# Nanobody mutations against a Bacteroidota DUF5615 protein

The target was a DUF5615 domain-containing protein from Bacteroidota.

Target sequence: MKILLDENLPKQLKIDFGTDYYVKTVRDMDWLGKKNGELLGLIVFNGFDYFITIDKNLRHQQNLDRIELKIFLLLAVNNRRESLQVLVDKIKNKIKEGNLQKINEIS

Starting nanobody, numbered sequentially along the chain: QVQLVESGGGLVQAGGSLRLSCAASGITVRNYVMAWYRQDPGKQRALVARIARGDYTRYDDSVKGRFTISRDNAKNTVHLQMNSLKPEDTAVYYCNALDGVTFRSYWGQGTQVTVSS

Folding the sequences together gives this model.
Amino acid sequence: MKILLDENLPKQLKIDFGTDYYVKTVRDMDWLGKKNGELLGLIVFNGFDYFITIDKNLRHQQNLDRIELKIFLLLAVNNRRESLQVLVDKIKNKIKEGNLQKINEIS
Amino acid sequence: QVQLVESGGGLVQAGGSLRLSCAASGITVRNYVMAWYRQDPGKQRALVARIARGDYTRYDDSVKGRFTISRDNAKNTVHLQMNSLKPEDTAVYYCNALDGVTFRSYWGQGTQVTVSS
Repeated sequence: MKILLDENLPKQLKIDFGTDYYVKTVRDMDWLGKKNGELLGLIVFNGFDYFITIDKNLRHQQNLDRIELKIFLLLAVNNRRESLQVLVDKIKNKIKEGNLQKINEIS
Repeated sequence: QVQLVESGGGLVQAGGSLRLSCAASGITVRNYVMAWYRQDPGKQRALVARIARGDYTRYDDSVKGRFTISRDNAKNTVHLQMNSLKPEDTAVYYCNALDGVTFRSYWGQGTQVTVSS
């Protein structure tokens, strides 16, 4: 399973996912500064299954219904790893459960 | 004009195999996200398998280990190898191409797969 972490997330979250997931960041892919529509196209074209972000505005992107991408929107008090790493286990459990929505809020 | 033409469907006994083919024209399959969907009677189309850049694949859980999507860039075709077929796999199978820039999808006409018990 391929996971993309949005640019504002700490890259150390890759460790928290473990070795069972292929995890890259927007920085790893050299996609910094891409507009949301362009970024979505790159995500899908490069075979990512999941996109993890804190950007609440992404839910308003109208092209989401045209693609097979599941998004996890993290709802945390800040962007620090300590606050976000507890949510990684919730993401893994949601993936194992299946029946994901297009956008899945994790808090 | 983009055309996707599916072939290889038919009637097969449970436990048998089929190989679906999708011939593309008007696009280069290498530059698109290619997929197979199926439509069960009375339901919406559902993703079966997807192949993206670098040959990264994804499968619906119900077909993992039994179905294999592949792409032949030289022949501009996409295939779905279906093994260990079950009656639940009975559906119309559609080839799909997704443009990652415009998000436009192109669809074939579909090919019927019927798996008898």

All structures were computer models, and the binding outcomes drawn from them were predictions rather than measurements.

## Design 1: phenylalanine 103 to aspartate

Mutating phenylalanine 103 to aspartate in CDR3 was expected to hurt greatly. Phe103 had rested against the target's Gly37, Leu40, Gly41, Asn63, Arg66 and Ile67, and the mutant could not be placed reliably. A short, charged side chain probably could not fill this partly hydrophobic site. The starting nanobody remained the current lead.

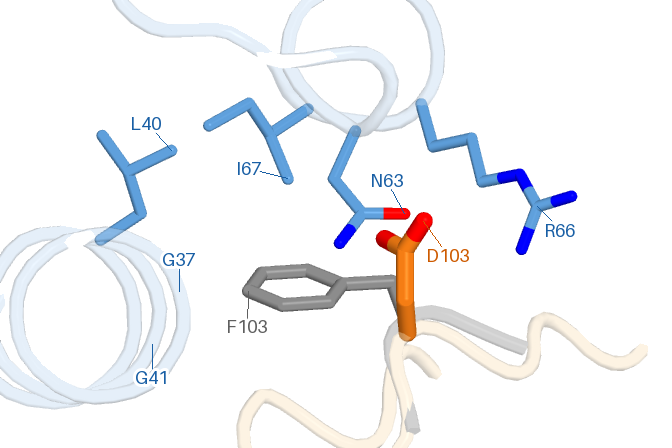
Phenylalanine 103 to aspartate, overlaid on the earlier pose near target Gly37, Leu40 and Ile67, with the old side chain gray, the new one orange and target residues blue. Dashes in these pictures mark polar contacts in a single prediction; some don't hold up in repeat predictions, and the text doesn't count them.

## Design 2: arginine 53 to proline

Changing arginine 53 to proline in CDR2 ranked far worse, and the model gave no dependable binding position. Arg53 had packed against target Phe45, shared a backbone-to-backbone hydrogen bond with it, and hydrogen-bonded to target Asn46. Proline lacks an amide hydrogen and restricts the backbone, so it may have disrupted that pairing.

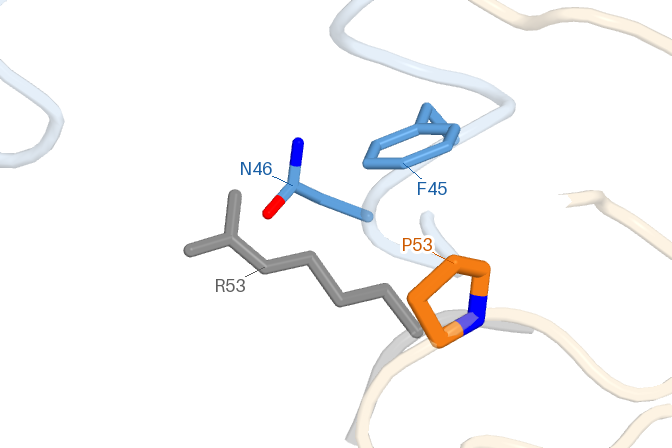
Arginine 53 to proline beside target Phe45 and Asn46.

## Design 3: alanine 52 to tryptophan

The CDR2 mutation alanine 52 to tryptophan came out far behind in the prediction. Ala52 had only grazed target Val44, Phe45, Asn46 and Gly47. No trustworthy complex emerged with tryptophan, suggesting that there was too little room for its rings.

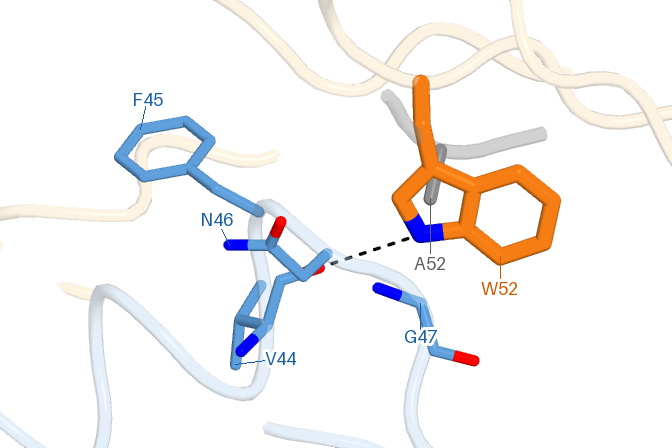
Alanine 52 to tryptophan beside target Val44 through Gly47.

## Design 4: tyrosine 32 to glutamine and valine 33 to isoleucine

Together, tyrosine 32 to glutamine and valine 33 to isoleucine were computed to be highly unfavorable. In CDR1, Tyr32 had brushed target Phe45, while Val33 had leaned on target Val44 and Phe45. The mutant's placement was uncertain, and the loss of the aromatic ring could not be separated from the added bulk next door.

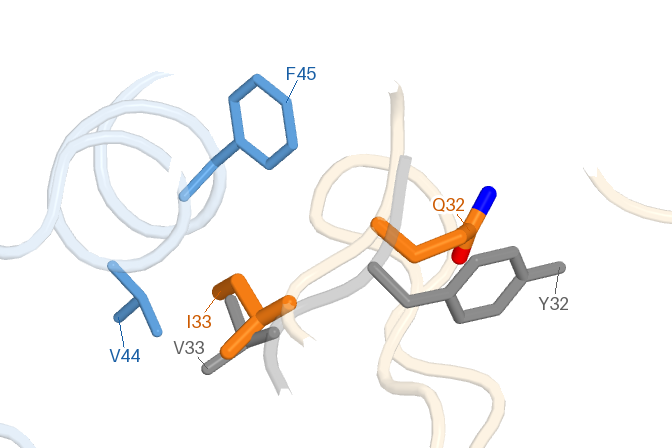
Tyrosine 32 to glutamine and valine 33 to isoleucine near target Val44 and Phe45.

## Design 5: arginine 53 to histidine

Mutating arginine 53 to histidine ranked far better and became the current lead. His53 kept the backbone bond and packing with target Phe45 but dropped the bond to target Asn46. The binder's Arg50 gained packing against target Gly47 and lost its bond to the backbone of target Glu68. A more compact side chain may have seated CDR2 better, although the contacts did not explain so large a gain.

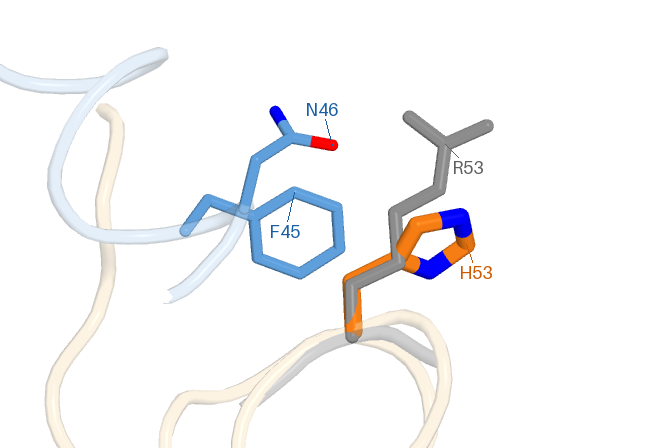
Arginine 53 to histidine beside target Phe45 and Asn46.

## Design 6: valine 29 to isoleucine and histidine 53 to asparagine

The pairing of valine 29 to isoleucine with histidine 53 to asparagine was expected to help, and both were carried forward. Neither side chain at CDR1 position 29 touched the target consistently. Asn53 preserved the interactions with target Phe45 and restored a hydrogen bond to target Asn46. Its amide plausibly supplied that bond without arginine's length or charge, but neither mutation could be credited alone.

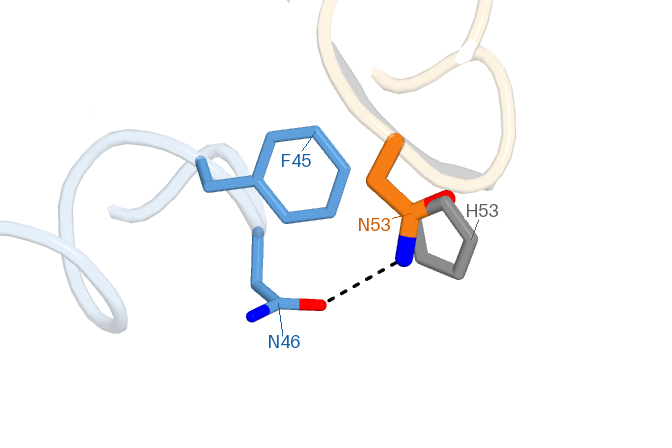
Histidine 53 to asparagine beside target Phe45 and Asn46.

## Design 7: arginine 50 to isoleucine

Changing arginine 50 to isoleucine in CDR2 came out behind the current lead in the prediction. Arg50 had formed a salt bridge with target Asp49, and had both packed against target Gly47 and bonded to its backbone. Ile50 merely lay against target Glu68. The binder's Arg58 also traded a hydrogen bond with target Tyr50 for one with the Glu68 backbone. This acidic patch appeared to prefer a positive partner.

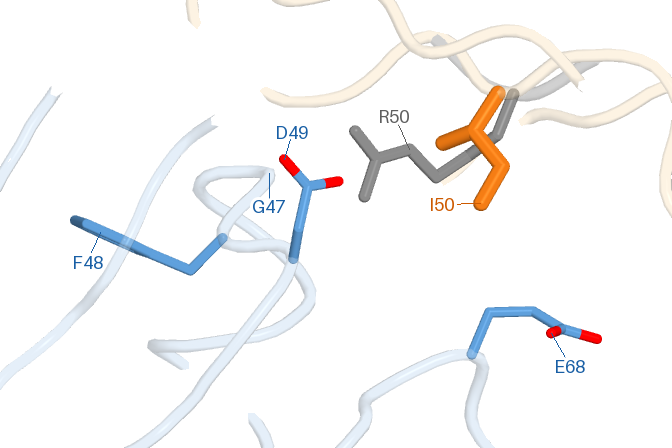
Arginine 50 to isoleucine near target Gly47, Asp49 and Glu68.

## Design 8: glycine 100 to alanine

In CDR3, glycine 100 to alanine was computed to be favorable and joined the current lead. Gly100 had hardly reached target Gly41, whereas Ala100 packed against both Gly41 and Phe45 on the target helix. The added methyl group probably filled a small gap, outweighing the lost contact between the binder's Val33 and target Val44.

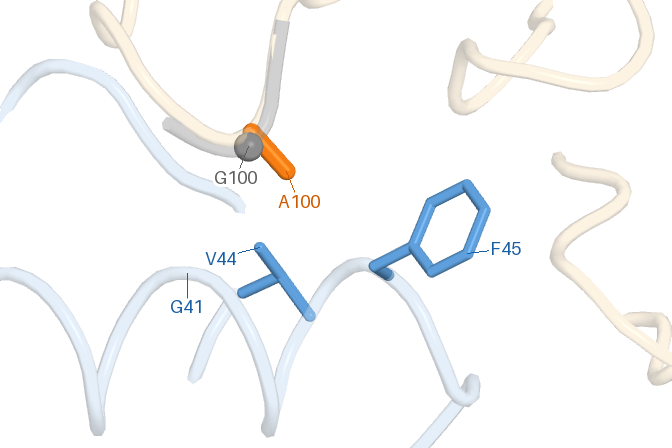
Glycine 100 to alanine beside target Gly41, Val44 and Phe45.

## Design 9: phenylalanine 103 to glutamine

Mutating phenylalanine 103 to glutamine ranked far worse. The ring had covered target Gly37, Leu40, Gly41 and neighboring residues, and without it the model found no convincing arrangement. Glutamine is neutral, so charge alone seemed unlikely to explain the aspartate result; both side chains lack a broad nonpolar face.

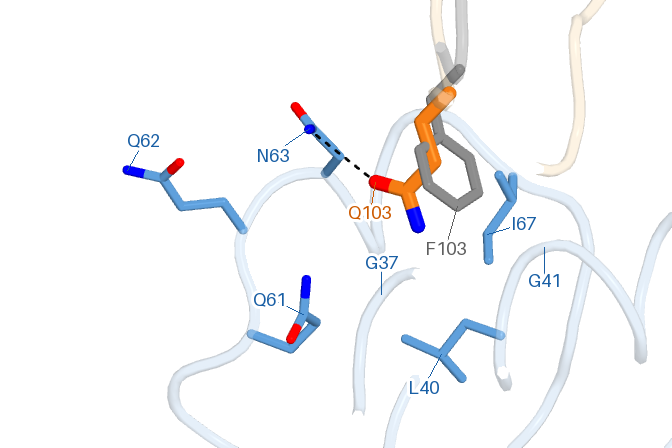
Phenylalanine 103 to glutamine near target Gly37, Leu40, Gly41 and Ile67.

## Design 10: tyrosine 56 to isoleucine

Replacing tyrosine 56 with isoleucine in CDR2 left the prediction essentially unchanged, and the current lead kept Tyr56. Both side chains lay against target Lys2, suggesting that this contact needed some nonpolar surface but neither a ring nor a hydroxyl.

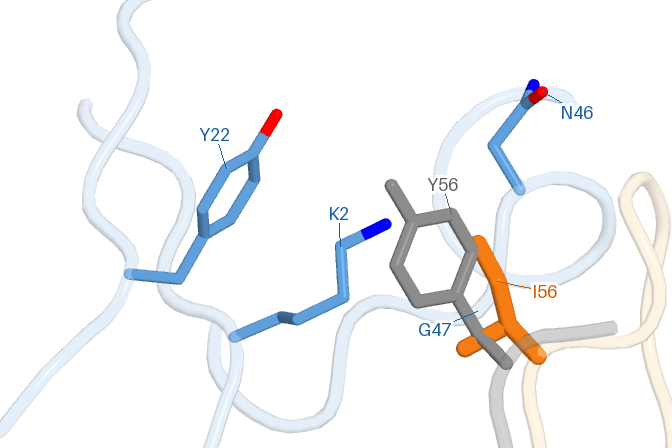
Tyrosine 56 to isoleucine near target Lys2 and Tyr22.

## Design 11: asparagine 53 to glycine

The mutation asparagine 53 to glycine was expected to hurt. Gly53 retained the backbone bond to target Phe45 but lost the packing against it and the bond to target Asn46. The binder's Tyr56 also replaced Arg50 in packing against target Gly47. The side chain at position 53 thus appeared to contribute beyond the backbone pairing.

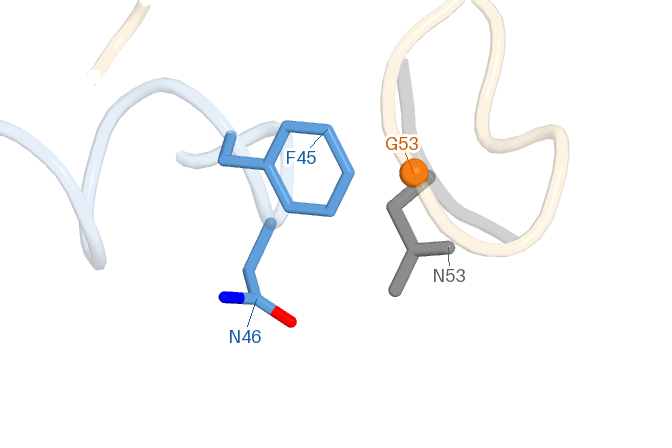
Asparagine 53 to glycine beside target Phe45 and Asn46.

## Design 12: threonine 102 to proline

Changing threonine 102 to proline in CDR3 was computed to be strongly unfavorable. Thr102 had made only glancing contact with target Arg66, Pro102 made no lasting contact, and the binder's Val33 regained target Val44. These small shifts did not account for the result; proline may have strained the loop beside Phe103.

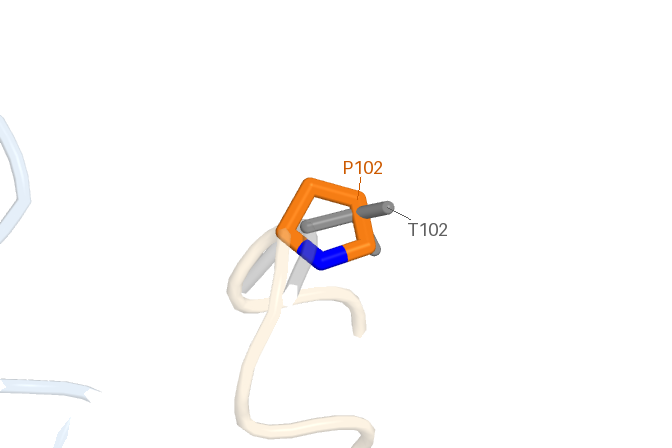
Threonine 102 to proline, with no target residue near enough to be shown.

## Design 13: phenylalanine 103 to tyrosine

Mutating phenylalanine 103 to tyrosine ranked about level with the current lead and was not adopted. Tyr103 kept the ring's contacts except that with target Leu40, and added hydrogen bonds to the backbones of target Gly37 and Gly41. The new bonds may only have offset the lost packing and the cost of burying a hydroxyl.

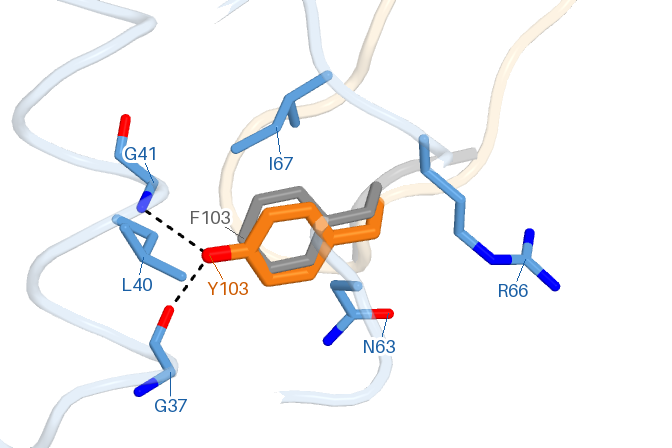
Phenylalanine 103 to tyrosine near target Gly37, Leu40 and Gly41.

## Design 14: tyrosine 56 to phenylalanine and phenylalanine 103 to isoleucine

Combining tyrosine 56 to phenylalanine with phenylalanine 103 to isoleucine came out behind in the prediction. Phe56 still rested on target Lys2. Ile103 held target Asn63, Arg66 and Ile67 but no longer reached Gly37, Leu40 or Gly41. That shorter reach was a plausible cause, although the mutations were not tested separately.

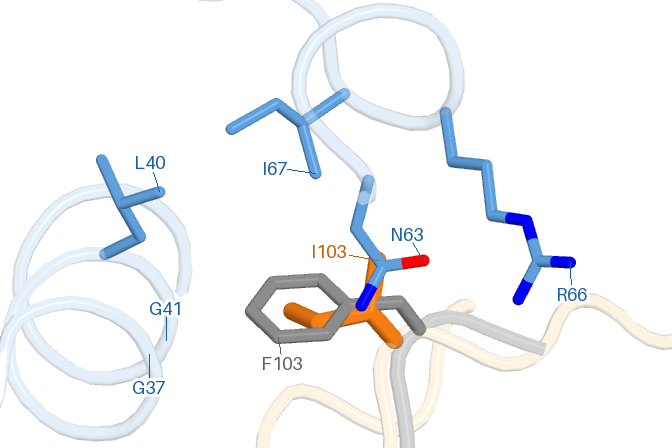
Phenylalanine 103 to isoleucine near target Gly37, Asn63, Arg66 and Ile67.

## Design 15: arginine 50 to isoleucine and threonine 102 to valine

The design with arginine 50 to isoleucine and threonine 102 to valine ranked worse. Ile50 again gave up target Gly47 and Asp49 for packing against Glu68, and Val102 lost the faint contact with target Arg66. The binder's Val33 regained target Val44, while Ala100 lost target Phe45. Ile50 alone had already been unfavorable, and valine did not rescue it.

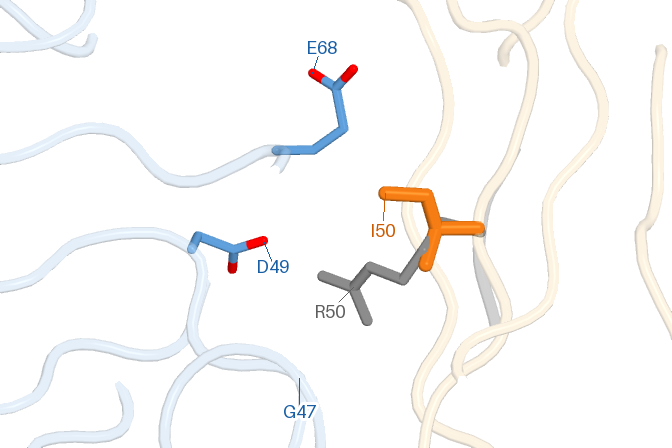
Arginine 50 to isoleucine near target Gly47, Asp49 and Glu68.

## Design 16: arginine 58 to glutamate and leucine 98 to tryptophan

Introducing arginine 58 to glutamate in CDR2 and leucine 98 to tryptophan in CDR3 was expected to hurt severely. Arg58 had packed against target Asp49 and bonded to target Tyr50, whereas Glu58 brought a negative charge close to Asp49. Leu98 had skimmed target Val44, Arg66 and Ile67; Trp98 packed against Val44 and Ile67 and bonded to the Arg66 backbone.

Meanwhile, the binder's Arg50 lost its salt bridge and its packing against target Gly47, and framework Leu47 lost target Glu68. Charge repulsion, displacement by the bulky tryptophan, or both could have been responsible.

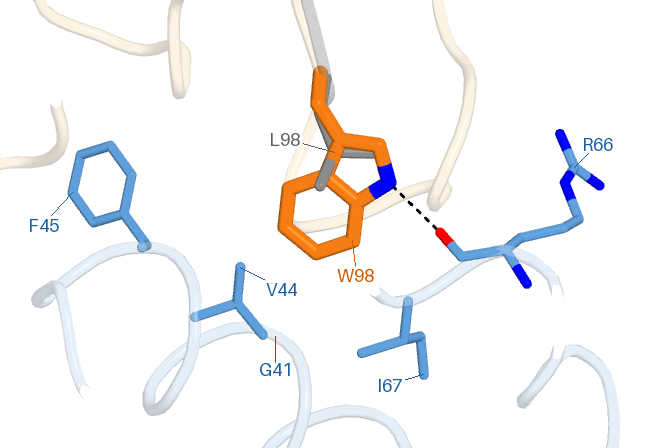
Leucine 98 to tryptophan near target Val44, Arg66 and Ile67.

## Design 17: tyrosine 56 to proline and phenylalanine 103 to methionine

Jointly, tyrosine 56 to proline and phenylalanine 103 to methionine came out far behind in the prediction. Tyr56 had contacted target Lys2 and Phe103 had spanned the site between target Gly37 and Ile67, but the mutant's position was unresolved. Proline may have distorted CDR2, or flexible methionine may have substituted poorly for a flat ring.

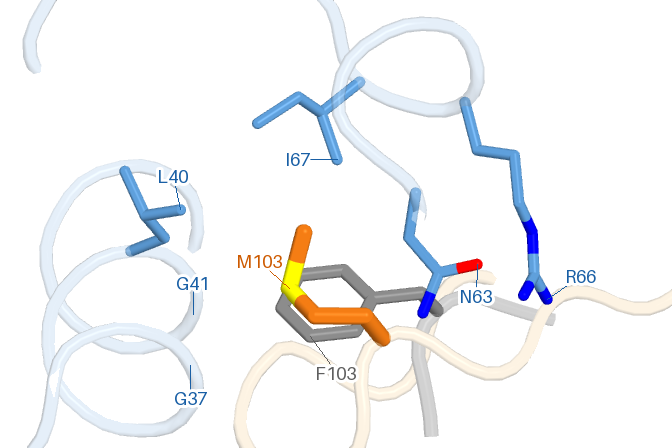
Phenylalanine 103 to methionine near target Gly37, Leu40 and Ile67.

## Design 18: leucine 98 to proline

Mutating leucine 98 to proline was computed to be highly unfavorable, with no credible complex obtained. Because Leu98 had only lightly touched target Val44, Arg66 and Ile67, a disturbed backbone at the base of CDR3 seemed a likelier cause than lost contacts.

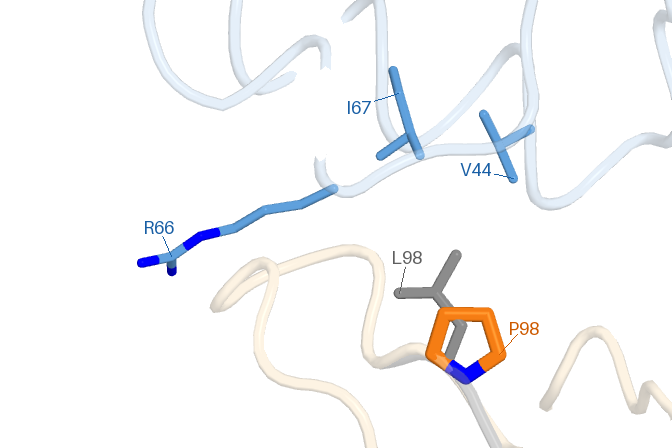
Leucine 98 to proline near target Val44, Arg66 and Ile67.

## The best design

Design 8 was the best overall, ranking far better than the start with a confidently modeled interface. Its net mutations were valine 29 to isoleucine, arginine 53 to asparagine and glycine 100 to alanine.

Final sequence: QVQLVESGGGLVQAGGSLRLSCAASGITIRNYVMAWYRQDPGKQRALVARIANGDYTRYDDSVKGRFTISRDNAKNTVHLQMNSLKPEDTAVYYCNALDAVTFRSYWGQGTQVTVSS

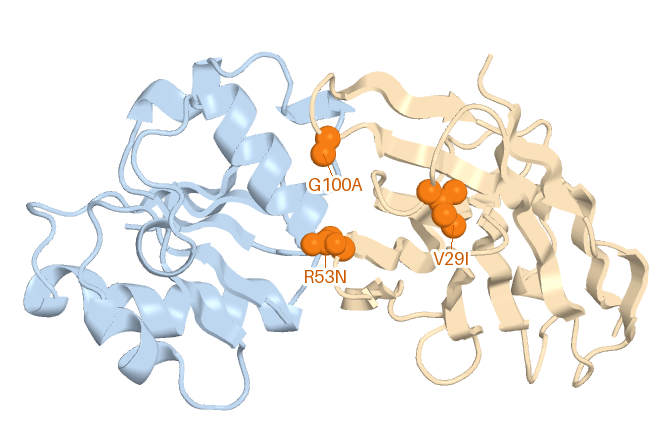
The final complex, with the target pale blue, the binder pale orange and side chains differing from the start as orange spheres.

## What the predictions favored

The predictions favored an aromatic ring, phenylalanine or tyrosine, at binder position 103, bridging target Gly37 and Gly41 across to Arg66 and Ile67. Around target Phe45, they favored alanine over glycine at binder position 100, and a compact polar side chain at 53 that preserved the backbone pairing. The best design also retained Val33 against target Phe45, and framework Tyr37 and Leu47 against target Glu68.

Near target Asp49, the preferred designs kept the binder's Arg50 and Arg58, with the clearer evidence for Arg50. Position 56 accepted tyrosine or isoleucine against target Lys2.

The models argued against aspartate or glutamine at binder position 103, tryptophan at 52, isoleucine at 50, glycine at 53, and proline at 53, 98 or 102. A negative charge facing target Asp49 was also suspect, although it was never tested alone.